# Designing an antibody against the antitoxin YefM

YefM, from Streptomyces coelicolor, is the antitoxin of a bacterial toxin-antitoxin pair. The site considered here spans its N-terminus and nearby helices, strands and loops.

The target sequence: MSITASEARQNLFPLIEQVNEDHAPVHITSRKGNAVLMSEEDFTAWTETVHLLRSPRNARRLLDSIAEAEAGDATEHDLIDPDAERA

The starting antibody Fv: VH: QVQLQQSGPRLVRPSQTLSLTCAISGDFIGALFTHWSWIRQSPSRGLEWLGRTYYARKWSNKYAVSVESRITVNPDTSRNQFTLQLNSVTPEDTALYYCARLGDFFTGPQYFAYWGQGTLVTVSS VL: QSALTQPASVSGSPGQSITISCTGTSSDNIGFFTVHWYQQHPDKAPKVLLYENSKRPSGVSSRFSGSKSGNTASLTISGLQAEDQADYHCQSYVSKTRYVFGGGTKLTVL

Backbone model:
């Protein structure tokens, strides 16, 4: 869904409800640049995923899992907290 | 390449449960920000979105008001598939059923980019 | 009745241009439609033709164009070809209802 900044301003509260109910982003266009409205839940899920993939071991396991899925041998792997690796 | 392969019975008796399966290849059903939907098509109502499942930290479902009391969409990560269950069917549920995937949250437009091959389900005695 | 109204059928001759309309109500939306268009040949699943009113995915001919004014979106097909004979569906998002499709338009190329 894509709307103008003026439309977003007029409909802000309904749009907040919408992104939280539907888990679909709203793209906002303006002459000064574009933005995306999304639920905090979805944003948190994204940032947690990015945080986990900062670990070389987790990134390696993701790449290995993709290769296994393409070959038909998918196997789940445990993920680790990258902050634990910093110690 | 993402592919959606449907399976399930094509004849269901009134009052029974319609159950269809959509198997996914080229993607993982638990991929973040991915909507896995069921859509049906009939001559009288055209295309009709029925519901979807979605994963972000937990599975959540959303259903069309017209069927929300009767529908369940279930993900199955171990088989990389999702199912439709529609309870208490009547002849008005006779339709061509599709599974479909919405485009990616961050990288793609929000339209139904991938569709299964379709399953014609007849509800009849 | 569908919340998005399309004509049931349109026809045109090869080389002509035709326009298919998709009209919604302003009272049912969070202010505004973003309309997508799908082409569906017989016995095939729908395939996206235009998204976000006027944008074309890779591989879609520039003969297909779209516009939106107020509560009406339009799909225009220029230089009609026999292969354009198909059903065309508009689709939008309606607050709290989710995804809504128009009733569809059968295009006949004469």

All structures and binding changes here are computed, not measured. Antibody residues carry VH or VL and are numbered sequentially along each chain; residues without a chain label belong to YefM. Each mutant is built on and compared with the best design so far, called the reference. At first that is the starting Fv, which has no reliable pose on YefM.

1. With VH R52S, A56M, F105Q and Q110V, predicted binding stays just as poor. Neither design settles convincingly on the target, so there are no contacts to compare.

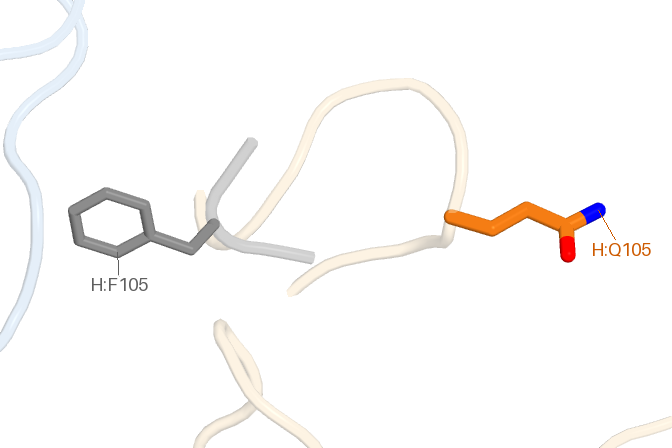
VH F105Q, with the old side chain gray and the new one orange; target residues, blue in close-ups, are too distant to appear here. Only one of the repeated predictions is pictured each time, with dashes for its possible hydrogen bonds; only those that persist from model to model count as bonds in the text.

2. VH A56V and P109A with VL S95L, placed in the reference, shift predicted binding favorably. A pose emerges in which VL Leu95 lies against Asn11, Pro14, Leu15 and Gln18, VH Val56 meets Glu41, and VH Ala109 makes no lasting contact. Leucine plausibly covers that partly nonpolar patch better than serine, though no edit is isolated. This mutant becomes the reference.

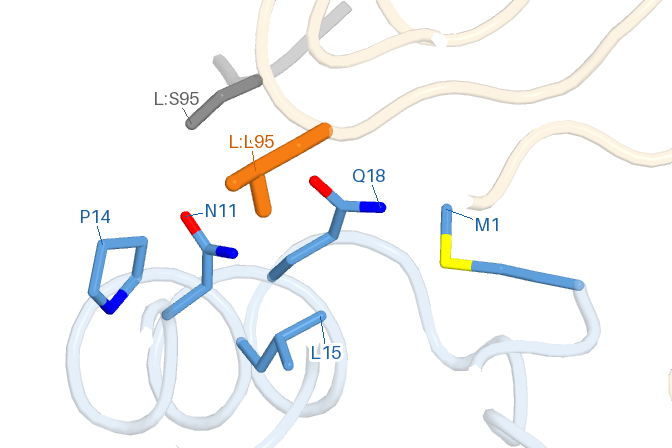
VL S95L beside target Asn11, Pro14, Leu15 and Gln18.

3. Mutant VH Y54L with VL T97L, modelled against the target: essentially no change in affinity. VH Leu54 keeps the tyrosine's contact with His23 but gives up its hydrogen bond to Asp42, which suggests that bond is dispensable. Neither side chain at VL 97 engages YefM steadily. The reference stays.

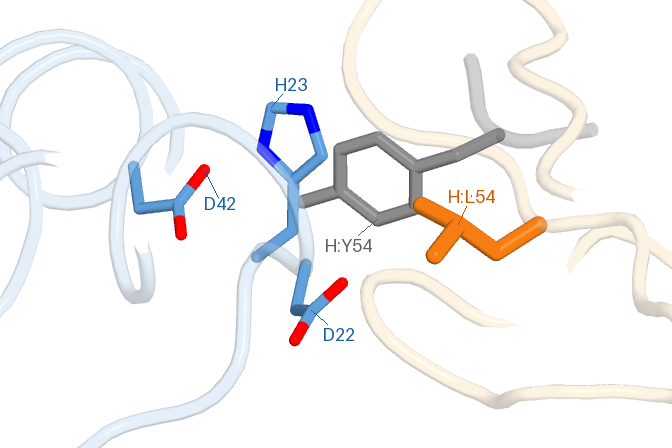
VH Y54L near target Asp22, His23 and Asp42.

4. The mutant carrying VH T107H and VL G31H, F32I and Y93H is predicted to bind about as well as the reference. VL His31 and Ile32 reach the helix around Asn11, but VL His93 keeps only the Asp22 hydrogen bond, dropping the one to Gln18. Salt bridges to Glu21 also go. Gains and losses may cancel, and the edits are set aside.

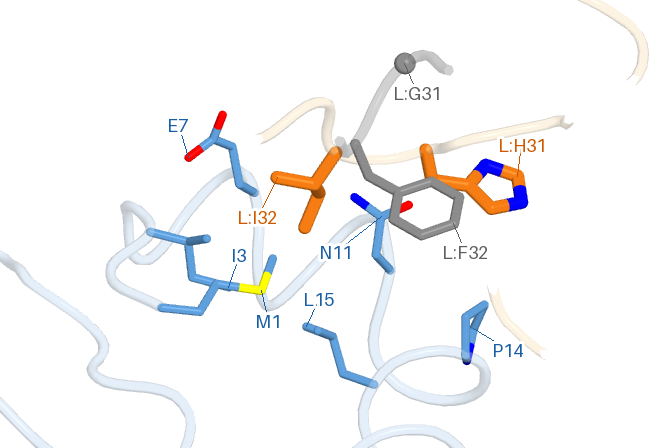
VL F32I and G31H with target Met1, Ile3, Asn11, Pro14 and Leu15.

5. VH F106M and G108Y with VL Y93V and V94H: a large predicted impairment, with no dependable pose left. In the reference, VH Phe106 rests on Trp46, VH Gly108 bonds backbone to backbone with Met1, and VL Tyr93 hydrogen-bonds to Gln18 and Asp22. Shedding both aromatic rings while enlarging the glycine may disturb too much at once.

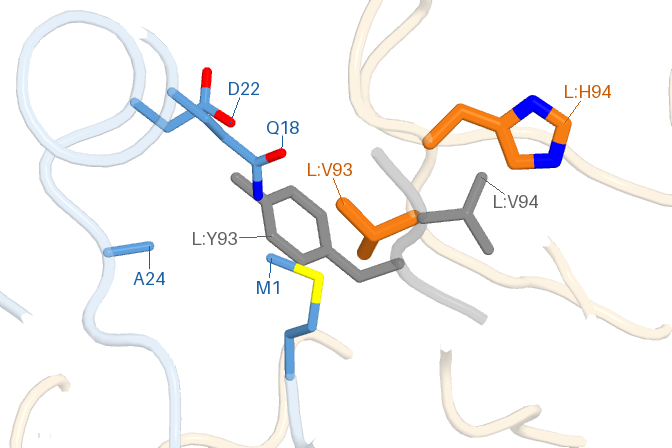
VL Y93V and V94H with target Met1, Gln18, Asp22 and Ala24.

6. The effect on affinity of VH S60D with VL F32L and F33Q: little or none expected. VH Asp60 gains a hydrogen bond to His23, VL Leu32 trades Glu7 for Asn11 and Leu15, and VL Gln33 only grazes Met1. The loss of VH Lys62's salt bridge to Glu21 may offset the gains. The reference is unchanged.

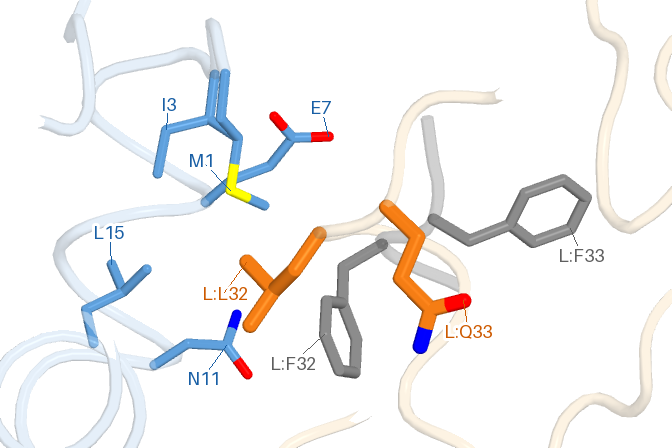
VL F32L and F33Q near target Met1, Ile3, Glu7, Asn11 and Leu15.

7. With VH Y54N and VL F32L and L95K, predicted binding weakens. The pose shifts, VH Asn54 merely brushes His23, and VL Lys95 leaves the patch that leucine covered. A charged side chain may be a poor match for Pro14 and Leu15, although the other edits could contribute.

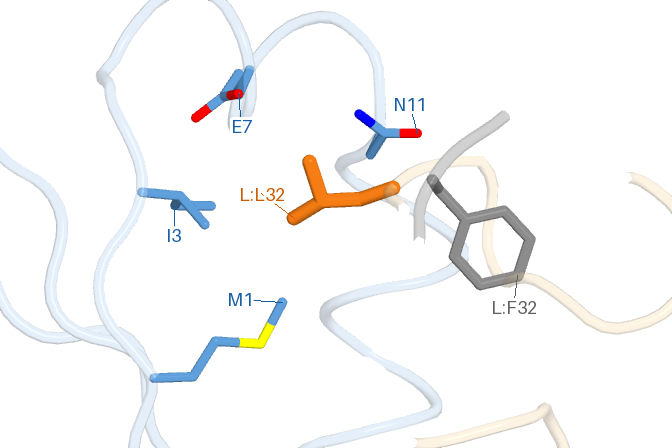
VL F32L beside target Met1, Ile3, Glu7 and Asn11.

8. VH S60D and Q110R with VL F33Q and T34S, placed in the reference, shift predicted binding strongly for the better. Where glutamine hardly reached the target, VH Arg110 forms a salt bridge with Asp22 and hydrogen bonds to the backbone of Ala24 and Pro25. VL Gln33 now bonds to Gln18. Mutant 6 carried VH S60D and VL F33Q without benefit, and VL Ser34 only skims Met1, so the long, positive arginine is the likeliest contributor, though it is not tested alone. All four edits enter the reference.

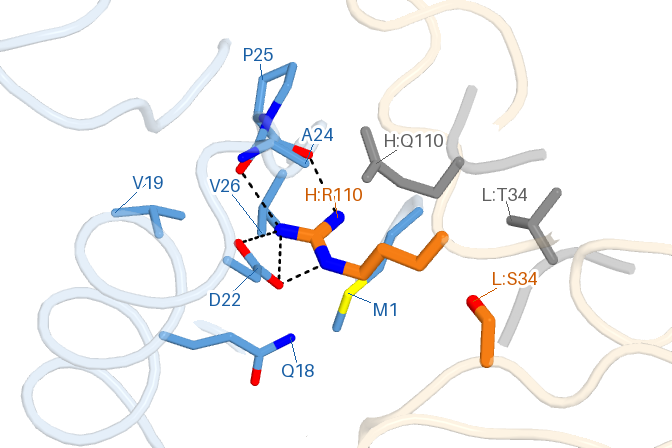
VH Q110R and VL T34S with target Met1, Asp22, Ala24 and Pro25.

9. Mutant VH V56P and R110Q with VL S34N and L95P, modelled against the target: a loss in affinity. VH Gln110 hydrogen-bonds to Asp22 but cannot pair charges with it, and both prolines make less contact than the residues they replace. A new bond from VL Asn34 to the Ser2 backbone apparently fails to compensate.

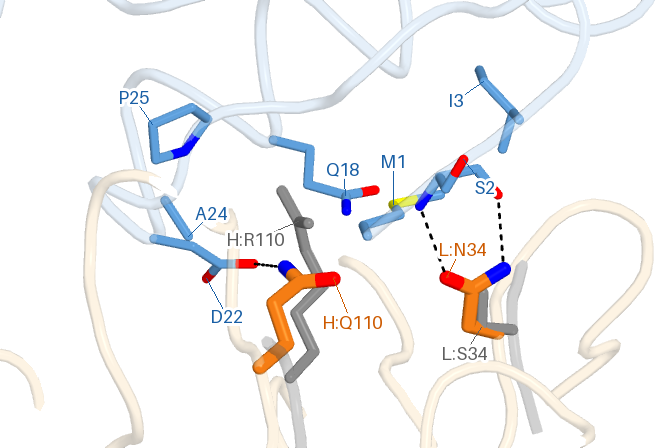
VH R110Q and VL S34N near target Met1, Ser2, Asp22 and Ala24.

10. The VH H35D and VL Q33Y mutant is predicted to bind far worse than the reference. VH His35 hydrogen-bonds to the backbone of Asp22 and His23; aspartate loses those bonds and may be repelled by Asp22. VL Tyr33 leans on Met1 but forfeits the hydrogen bond to Gln18.

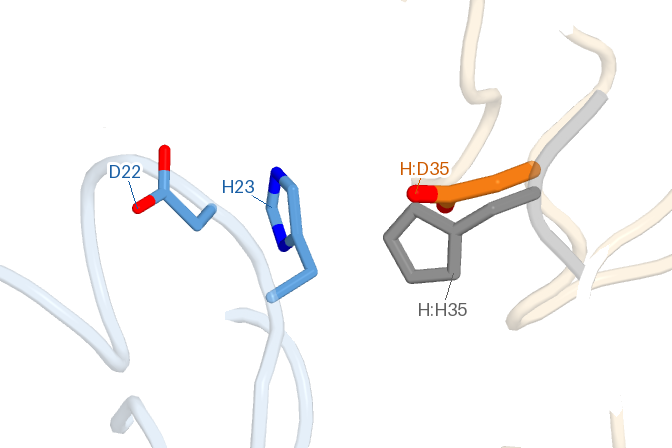
VH H35D beside target Asp22 and His23.

11. VH R110Y with VL F32Y: a predicted impairment. VL Tyr32 keeps the phenylalanine's partners, whereas VH Tyr110 sits against Ala24 and Pro25 without arginine's salt bridge or hydrogen bonds. Bulk alone seems insufficient there.

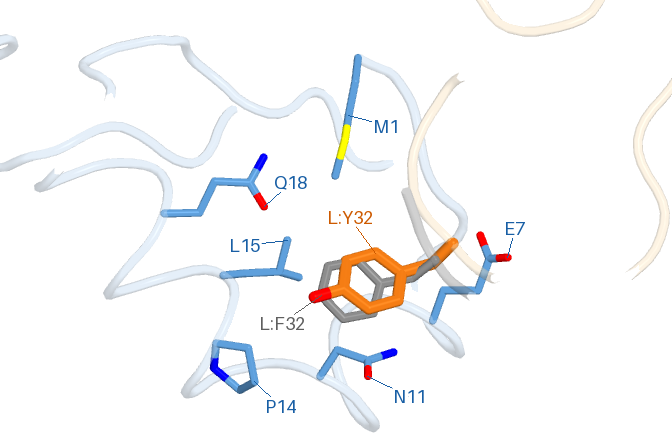
VL F32Y among target Met1, Asn11 and Leu15.

12. The expected effect of VH F105I and G108L on affinity is severely detrimental. VH Phe105 spans His23, Ala24, Pro25, Met38 and Asp42, while isoleucine meets Trp46 instead. VH Leu108 retains the backbone bond to Met1 and adds contact with Pro25 and Val36. Losing the broad ring, adding bulk at the glycine, or both may reseat the loop.

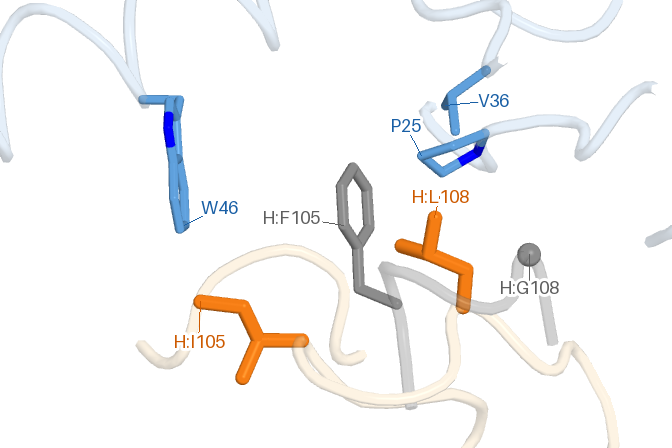
VH F105I and G108L with target Pro25, Val36 and Trp46.

13. With VH T107S and VL R98K, predicted binding holds steady. VH 107 bonds to Met1 through its backbone, which serine does too. VL Lys98 loses arginine's salt bridge to Glu21, apparently at little cost. Neither edit is kept.

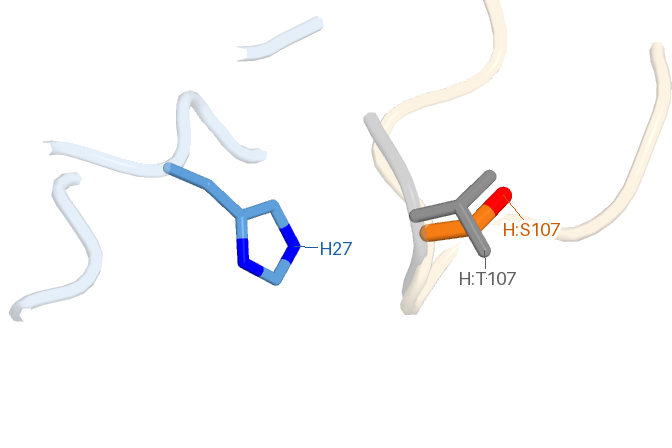
VH T107S near target His27.

14. VH K58R and VL F32L, placed in the reference, shift predicted binding slightly for the better. VH Arg58 forms a salt bridge with Glu41, where lysine had no stable partner. VL Leu32 keeps Asn11 and exchanges Met1 and Leu15 for Ile3 and Glu7. The added charge pair could explain the small gain, and both edits join the reference.

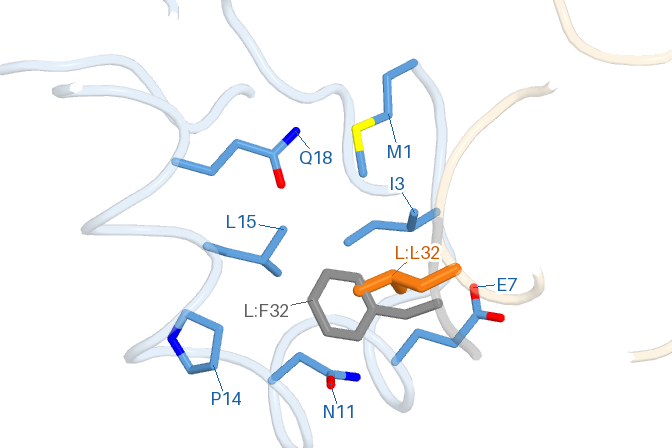
VL F32L with target Met1, Ile3, Glu7, Asn11 and Leu15.

15. Mutant VH F28Q, L32T and F105L, modelled against the target: a large loss in affinity. VH 28 remains marginal, VH Thr32 loses the contact with Thr49, and VH Leu105 reaches only His23 and Ala24. As in mutant 12, an aliphatic side chain seems unable to replace the ring, though other edits again accompany it.

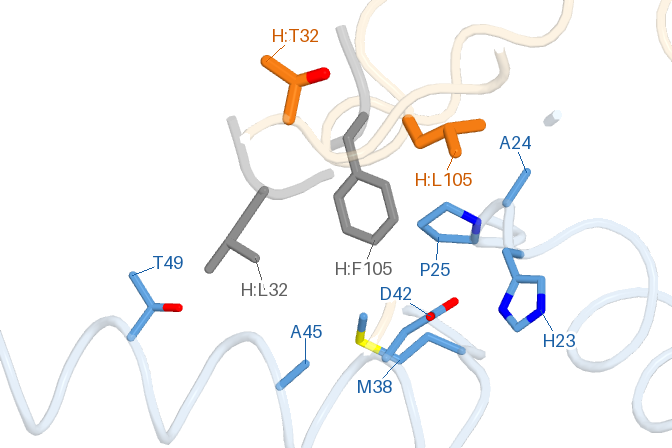
VH F105L and L32T with target His23, Ala24, Pro25, Met38, Asp42 and Thr49.

16. The mutant with VH V56S and D60E and VL Q33S and E52L is predicted to bind far worse, and its pose becomes uncertain. In the reference, VH Val56 touches Glu41, while VH Asp60, VL Gln33 and VL Glu52 hydrogen-bond to His23, Gln18 and the Met1 backbone, respectively. Such bonds depend on reach and polarity, but the damage cannot be traced to one edit.

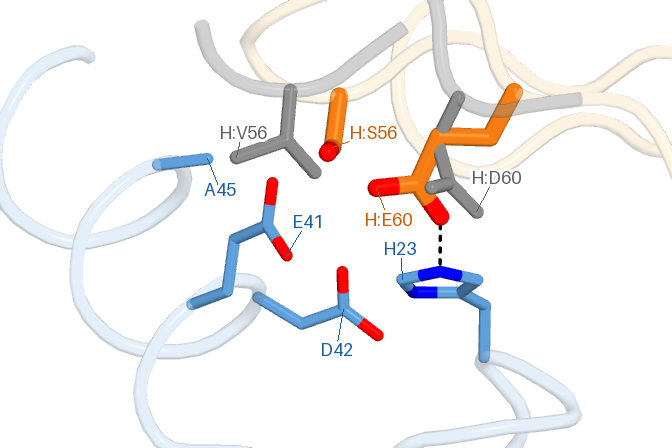
VH V56S and D60E near target His23, Glu41, Asp42 and Ala45.

17. VH H35K and Y54I: probably a wash in predicted binding. Unlike aspartate, VH Lys35 preserves the bonds to the Asp22 and His23 backbone, suggesting this position needs a hydrogen-bond donor. VH Ile54 holds His23 without bonding to Asp42, echoing mutant 3. The reference stands.

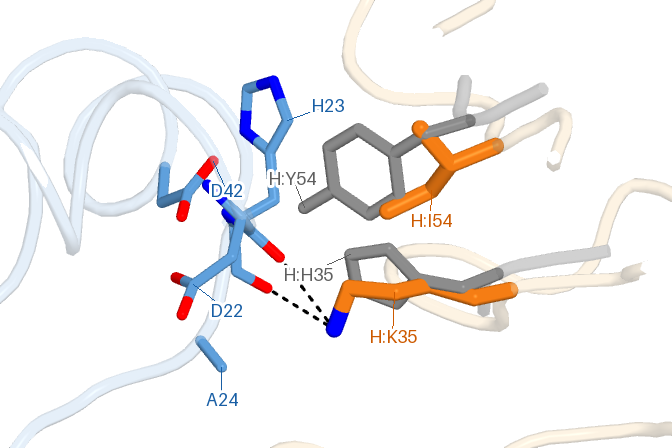
VH H35K and Y54I beside target Asp22, His23 and Asp42.

18. The expected effect of VH F28S with VL Q33Y on affinity is detrimental. VH Ser28 gives up only a faint touch on Ala69. VL Tyr33 still contacts Met1 and Gln18 but lacks glutamine's hydrogen bond, as in mutant 10. That bond may matter, although both mutants that replace VH Phe28 also fare poorly.

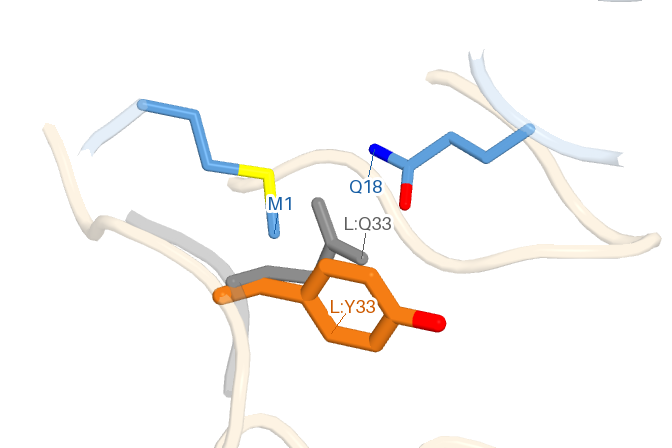
VL Q33Y with target Met1 and Gln18.

The best design is mutant 14, carrying VH A56V, K58R, S60D, P109A and Q110R, and VL F32L, F33Q, T34S and S95L. It is predicted to bind far better than the start, with moderate confidence in its interface.

Its sequence: VH: QVQLQQSGPRLVRPSQTLSLTCAISGDFIGALFTHWSWIRQSPSRGLEWLGRTYYVRRWDNKYAVSVESRITVNPDTSRNQFTLQLNSVTPEDTALYYCARLGDFFTGARYFAYWGQGTLVTVSS VL: QSALTQPASVSGSPGQSITISCTGTSSDNIGLQSVHWYQQHPDKAPKVLLYENSKRPSGVSSRFSGSKSGNTASLTISGLQAEDQADYHCQSYVLKTRYVFGGGTKLTVL

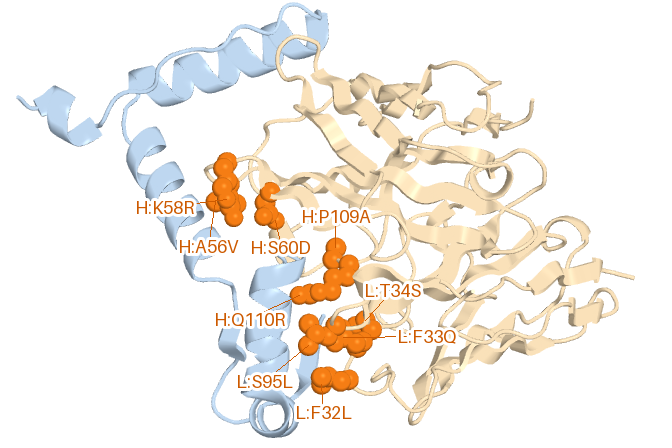
The final complex, with YefM pale blue, the antibody pale orange and side chains that differ from the start as orange spheres.

So what does YefM want? The predictions favor a close grip on the stretch from Asp22 to Pro25: arginine at VH 110 to pair with the acid and bond to the backbone, a donor such as histidine or lysine at VH 35, and phenylalanine at VH 105. On the neighboring helix they favor a nonpolar leucine at VL 95, with glutamine at VL 33 bonding to Gln18. Arginine at VH 58, facing Glu41, may add a little.

The predictions tolerate leucine or isoleucine at VH 54 and conservative swaps at VH 107 and VL 98. They disfavor designs with an acid at VH 35, glutamine or tyrosine at VH 110, aliphatic replacements at VH 105, bulk at VH Gly108, tyrosine at VL 33, or lysine or proline at VL 95. Because the edits come in groups, each of these preferences is an inference.